The target is a thioesterase domain-containing protein from Kurthia.

Target sequence: MATIQDVIDGKIDIPESERLLGVKVIGGDMATNEVVCEWTIEEQHLNRAGIALGGFTAAVADVAIGYAGALVMEEGYTFTSVNLVTTFHRPIHLGTAIFTARLKRRGRTMLYGEVEITQEGKLVGDVVTSLMTFPVR

Starting minibinder: MSKAEERRELKMRIAFNSMKIFLLTAFIRQVRRRLRENRKENGGNGNTPEGRRLERILEELEEKRKKAQKTLSKLRDELDELKREDEKESEESQ

Co-folded model of the target and the binder:
């Protein structure tokens, strides 16, 4: 997915997982701690029935959650998912889906996260997650 | 702290700041697009309540990105220095 030209042009490496998934950050809202990601669904993401594999959908949500974590967290802290609960409302097809992630603190060491997944203006899924935070050291 | 732990901590902090720069760059692009749209909708006049709000957000985002870029540069220099120390120790043991 990444090309030699992508490496040459970028000052910041895109993780192989994000390149493989075909997900990118396209914006968000600092006031609401929101990150918006775009997933480009291609043939390598489909199951035998020709719809997006649920595991890839969950993985893309996890990427969006990671970026939302970077928005919320201070440097010197990291986090890990305790759970990642995906609900599929509609089949997800070739094309583009939008993942809107928000995190908020739930006490000193926990974050709560939600991802709304839309395709062609329809709610196709959602994800809820709890994350544990801790110092990098 | 062992050198291995120090390298791991540096790499984790580098990854965090890289992710933050990437995220902030996406937000800056989005806000600049909204600013262009606001001017277009107002006959080229960006001095509207929404335009002033977006300019403040843009300034904040750019400052946050600059800070993360400086931190990333420092962390990369630290990691490079640690690698040079390892190379020096390897050469001295020959």

Nothing here has been assayed: all structures and all effects on binding are a model's predictions.

Mutant 1 carries Q30K in helix 1 of the binder, where Q30 hydrogen-bonds to the backbone of target G28. The change is predicted to decrease affinity sharply relative to the template (the best design so far, here the starting one). The mutant cannot be placed on the target with confidence, so its contacts are unknown. Lysine may be a poor substitute for a neutral amide against this stretch of backbone.

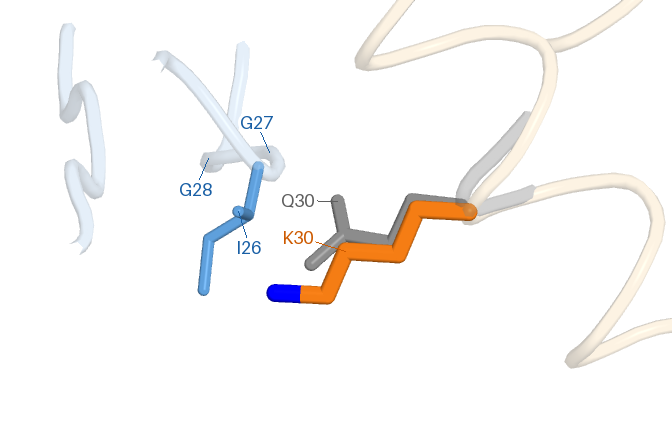
Q30K, laid onto the template's pose near target I26, G27 and G28, with the old side chain in gray, the new one in orange and target residues in blue. The close-ups each come from a single predicted structure, whose polar contacts are dashed; the discussion ignores those that don't recur across predictions.

Mutant 2 combines F16Y and F22W in helix 1 with L61K in helix 2. Binder F16 rests on target A70, M73, E74 and E75, F22 on target I12, I14, V25 and Y67, and L61 on target M30. After these mutations, the binder is expected to hold on far more loosely than the template does. No reliable pose emerges. Each mutation adds bulk or polarity at a largely nonpolar contact, but their effects cannot be separated.

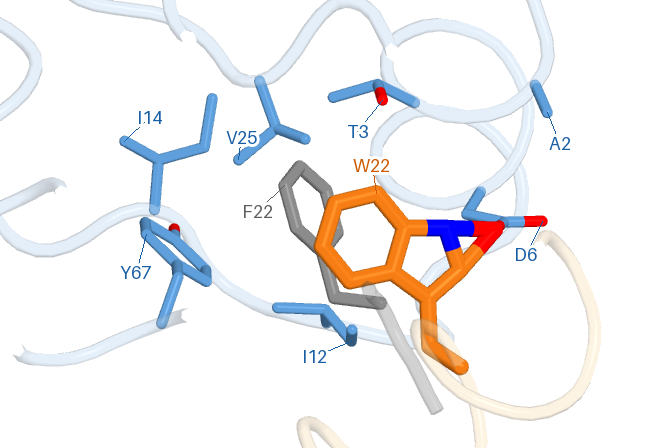
F22W, with target residues including I12, I14, V25 and Y67.

Mutant 3 carries F16M alone, replacing the ring that lies against target A70, M73, E74 and E75. The result is an improvement in predicted binding. Binder M16 keeps A70 and M73, leaves the two glutamates and reaches target F79. A flexible, nonpolar chain probably settles into this hydrophobic patch more easily than a rigid ring. F16M enters the template.

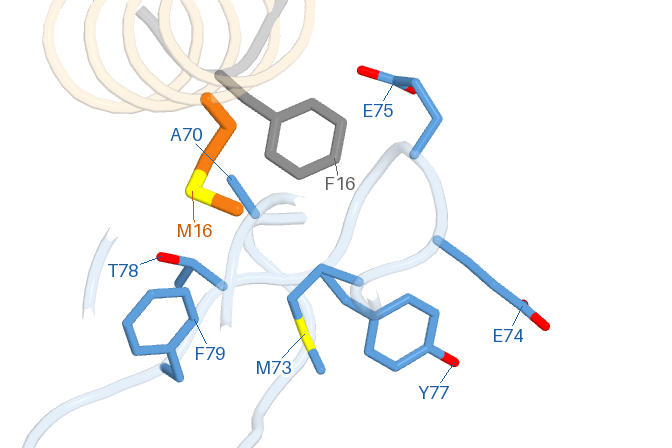
F16M, with target A70, M73, E74, E75 and F79.

Mutant 4 carries F27A. Binder F27, in helix 1, covers target G27, G28, M30 and L71. This variant's computed binding is much weaker than the template's, and its position on the target is uncertain. Target glycines have no side chains to offer, so the binder presumably has to supply the bulk here, which a methyl group cannot do.

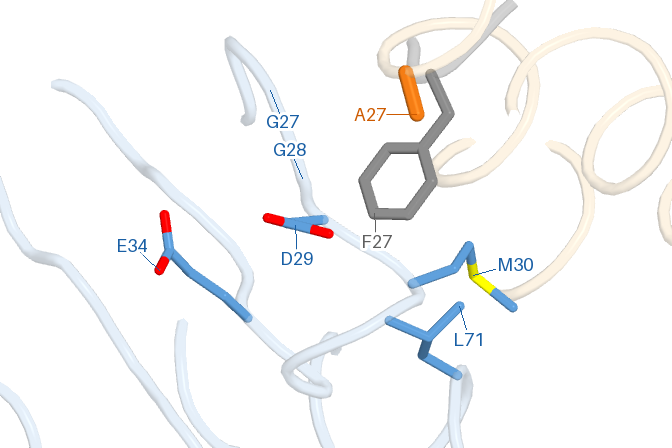
F27A, with target G27, G28, M30 and L71.

Mutant 5, F27G, removes the same ring from target G27, G28, M30 and L71. According to the model, this likely diminishes binding greatly. Again there is no dependable pose. Glycine would leave the same gap as alanine and may also destabilize the helix.

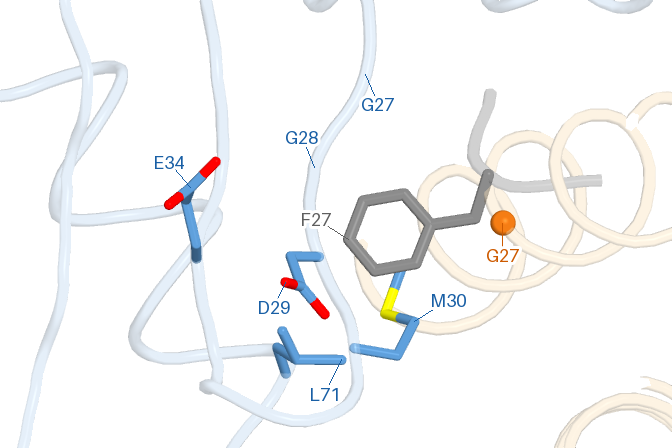
F27G, with target G27, G28, M30 and L71.

Mutant 6 carries Q30F, putting an aromatic ring in place of the amide bonded to the backbone of target G28. The mutation lowers predicted affinity. Binder F30 finds no lasting partner, and binder A26 loses contact with target V25. Since neither lysine nor phenylalanine serves, the glutamine's particular hydrogen bond appears to matter.

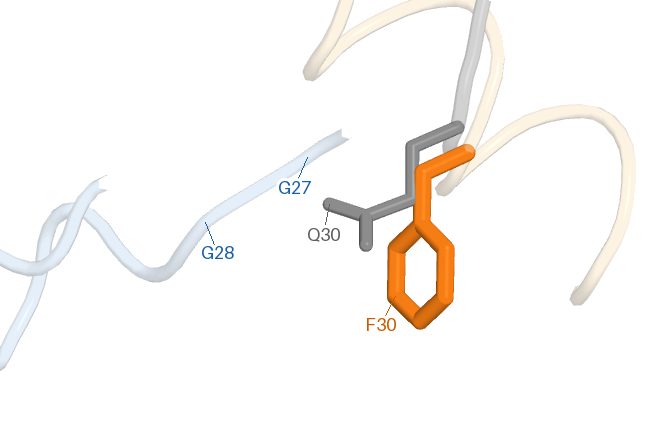
Q30F, with target G27 and G28.

Mutant 7 combines E9D and M12H in helix 1 with Q69N in helix 2. Binder E9 lies against target V136 and R137, M12 touches target T78 and V136, and Q69 has no consistent target contact. With all three, the modelled binder grips more loosely than the template. D9 retains its neighbors and adds a hydrogen bond to the R137 backbone, H12 keeps V136 but loses T78, and N69 remains unengaged. Poorer nonpolar packing at binder position 12 is a plausible cause, though it is not tested alone.

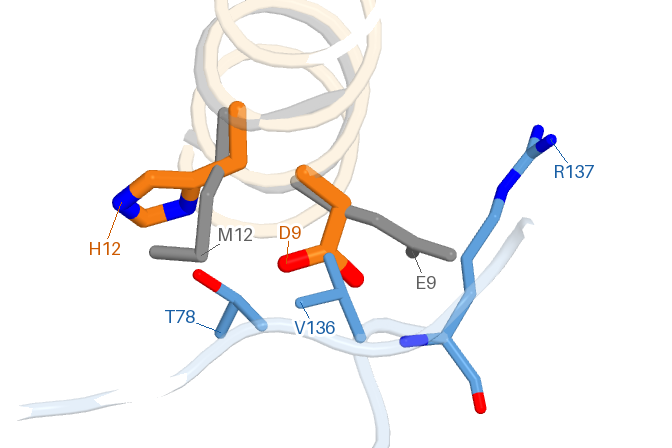
E9D and M12H, with target T78, V136 and R137.

Mutant 8 carries L61G, removing the helix 2 side chain that leans on target M30. A decline in predicted binding follows. Binder G61 only grazes M30. The leucine probably helps bury that methionine, and a glycine may also loosen helix 2.

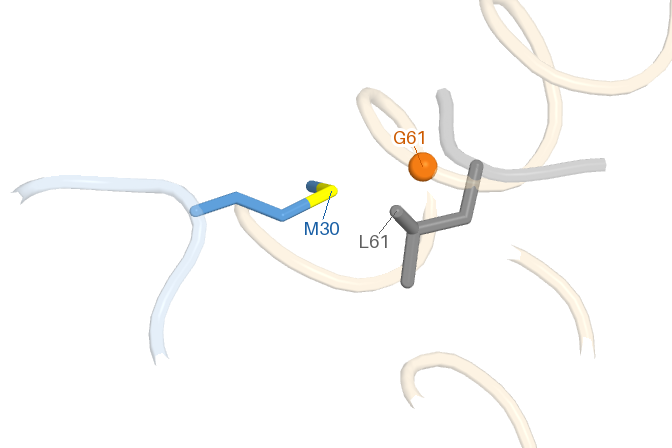
L61G, with target M30.

Mutant 9 carries R29I in helix 1, where binder R29 forms a salt bridge with target D6. Its computed binding is on par with the template's. I29 instead meets target I4 and V7. Elsewhere, binder T25 gains target V7, L72 gains target I12 and R76 bonds to the backbone of target K11, while binder A26 loses target V25. The new contacts seem roughly to offset those given up, and the mutation is not retained.

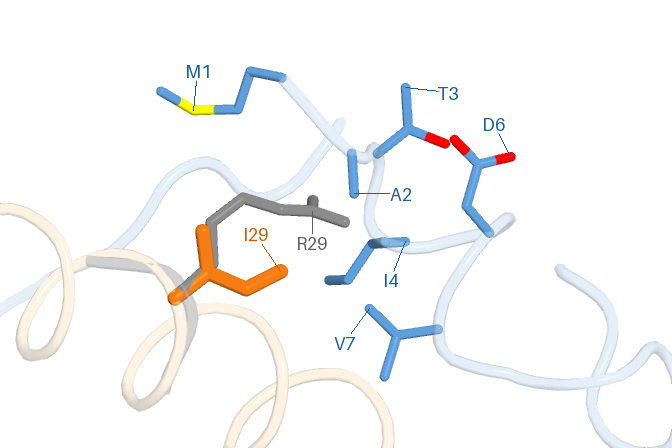
R29I, with target I4, D6 and V7.

Mutant 10 combines E9D, F27V and R29Y. In the template, binder E9 touches target V136 and R137, F27 spans target G27, G28, M30 and L71, and R29 pairs with target D6. The model indicates that the combination likely diminishes binding. D9 keeps only V136, V27 merely brushes the two glycines, and Y29 hardly reaches target Q5. The bond from binder Q30 to target G28 disappears, as does the contact of binder A26 with target V25. A short side chain at position 27 is the natural suspect given mutants 4 and 5, but the other mutations may contribute.

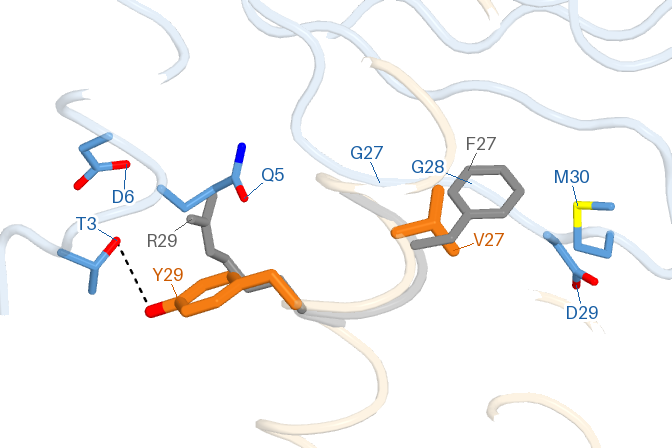
F27V and R29Y, with target Q5, D6, G27, G28 and M30.

Mutant 11 carries F22Y, adding a hydroxyl to the binder ring that now sits against target I14 and Y67. This change increases predicted affinity substantially. Y22 keeps both contacts, lies against target V25 and hydrogen-bonds to its backbone. Binder K20 also gains target A70, L23 gains target V25 and F27 gains target V35. The hydroxyl probably satisfies an exposed backbone group on the target strand while the ring preserves the packing, seating helix 1 more snugly. F22Y joins F16M in the template.

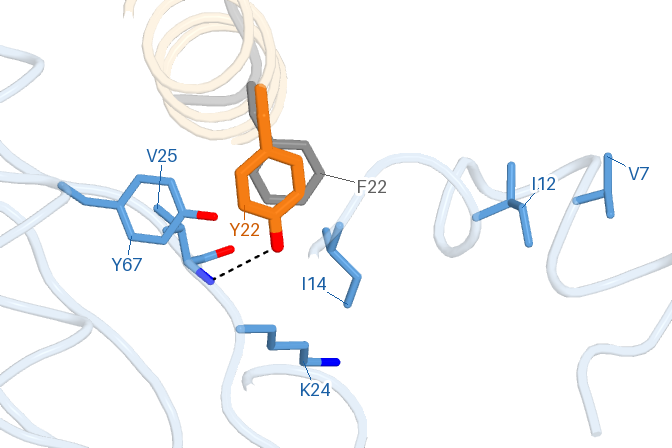
F22Y, with target I12, I14, V25 and Y67.

Mutant 12 carries K64F in helix 2, where binder K64 rests on target M30. The binder is expected to hold on about as tightly as the template does. F64 touches the same methionine, suggesting that a ring and the lysine's aliphatic stem cover it comparably. The template keeps K64.

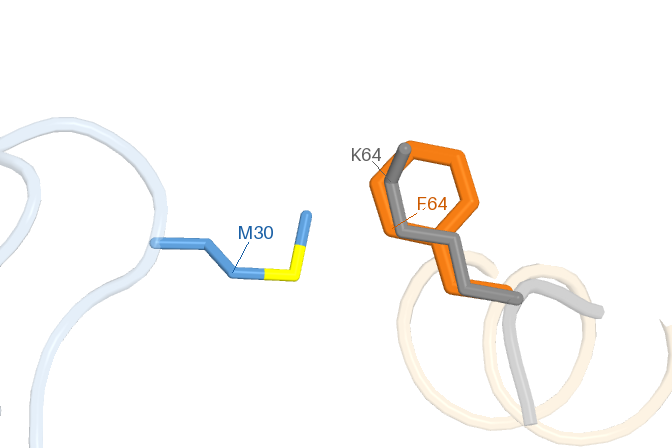
K64F, with target M30.

Mutant 13 combines R13L, N17H and Y22K, all in helix 1. Binder R13 forms a salt bridge with target E75 and touches V136, close to the like-charged R137, while N17 hydrogen-bonds to E75. Binder Y22 contacts target I14, V25 and Y67 and bonds to the V25 backbone. Together the mutations bring a steep decline in predicted binding. L13 lies on V136 and R137, and H17 has no stable partner. K22 pairs with target E18 and both touches and hydrogen-bonds to Y67, but gives up I14 and V25. Other contacts shift, with binder M19 losing target A70. The new interactions apparently cannot replace the tyrosine and both links to E75, although no single mutation can be blamed.

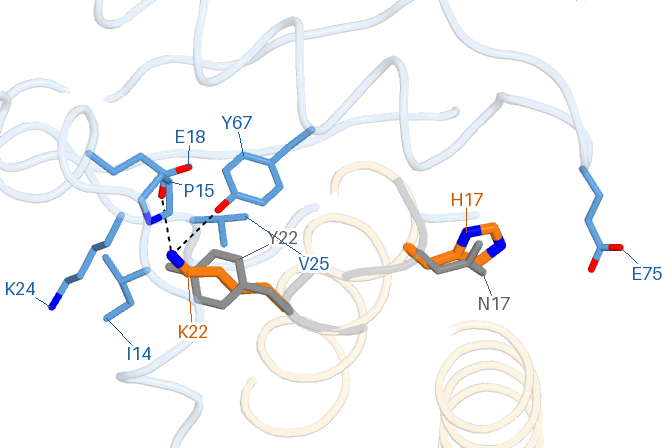
Y22K and N17H, with target I14, E18, V25, Y67 and E75.

Mutant 14 carries N17R, replacing the binder amide that hydrogen-bonds to target E75. This variant's modelled binding is weaker than the template's. R17 does form a salt bridge with E75, but binder K20 loses target A70 and its bond to the M73 backbone, and binder F27 loses target V35. With binder R13 already serving E75, a second long cation may add little while disturbing the helix's fit.

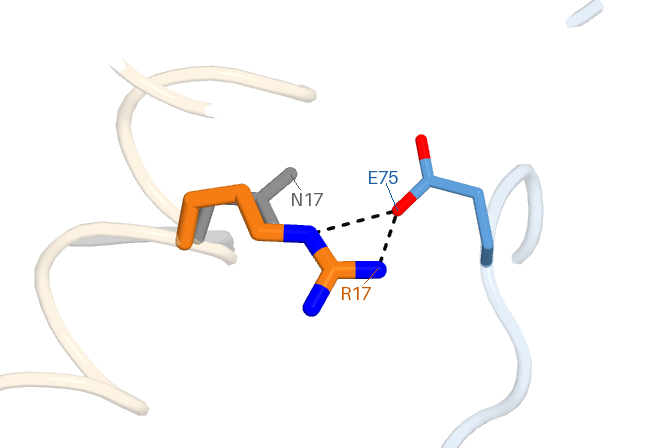
N17R, with target E75.

Mutant 15 carries E9V, at the binder position facing target V136 and R137. By the model's account, it likely has no real effect on binding. V9 keeps V136 and lets go of R137, so an acidic side chain seems dispensable here. The template is unchanged.

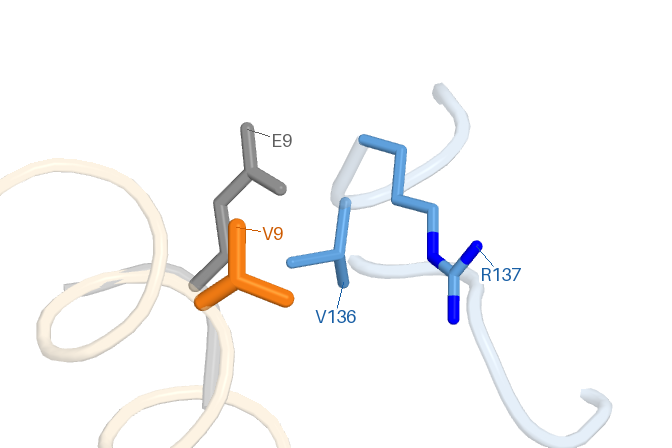
E9V, with target V136 and R137.

Mutant 16 carries A26L in helix 1, where the binder's alanine meets target V25. The mutation is predicted to reduce affinity severely. L26 still touches V25, and binder R76 gains a bond to the backbone of target K11. However, binder K20, F27 and Q30 lose their packing against target A70, V35 and G27, respectively. The larger side chain probably props the helix away from the target strand.

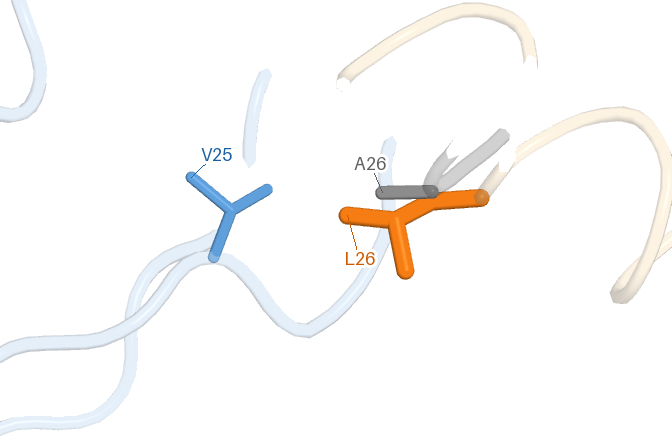
A26L, with target V25.

Mutant 17 combines L23V, F27M and R32L in helix 1. Binder L23 contacts target V25, V35, Y67 and L71, F27 covers target G27 through M30 plus V35 and L71, and R32 has no consistent target contact. After these mutations, the binder is expected to hold on more tightly than the template does. V23 keeps Y67 and L71, M27 keeps all but V35, and L32 stays unengaged. Binder K20 and L24 gain target L71, and binder A26 gains target I26. Methionine seems long enough to cover the glycines, and the slimmer side chains may let the helix settle closer, but credit cannot be assigned to any one mutation. All three are kept.

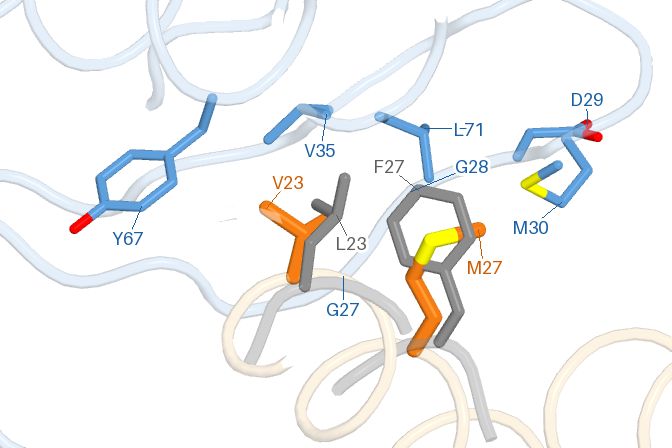
F27M and L23V, with target G27, G28, M30, V35, Y67 and L71.

Mutant 17 is the best design overall. It carries F16M, F22Y, L23V, F27M and R32L, has a confidently modelled interface, and is predicted to bind far better than the starting design.

Final sequence: MSKAEERRELKMRIAMNSMKIYVLTAMIRQVLRRLRENRKENGGNGNTPEGRRLERILEELEEKRKKAQKTLSKLRDELDELKREDEKESEESQ

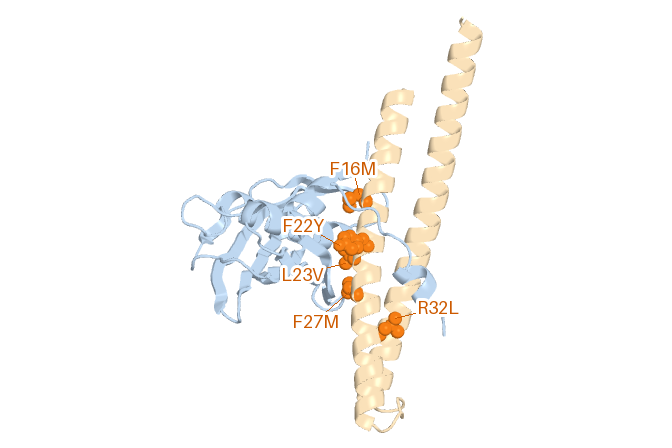
The final complex, with the target in pale blue, the binder in pale orange and side chains that differ from the start as orange spheres.

For this target, the predictions favor a helix that combines close nonpolar packing with hydrogen bonds to the target backbone. Binder position 22 is best served by tyrosine, which lies among target I12, I14 and Y67 and bonds to V25. Position 16 prefers methionine to phenylalanine against target A70, M73 and F79, and binder M19 and V23 continue the nonpolar face over target Y67. Position 27 calls for a large hydrophobic side chain, phenylalanine or methionine, over target G27, G28, M30 and L71, whereas position 26 should stay small. Binder Q30 is worth keeping for the backbone of target G28, as are R13 and N17 for target E75 and L61 for target M30. Binder positions 9, 29 and 64 tolerate the nonpolar replacements tested singly, without gain. The predictions argue against shrinking positions 27 or 61, enlarging position 26, replacing the amides at 17 and 30, and adding a salt bridge at the expense of neighboring packing.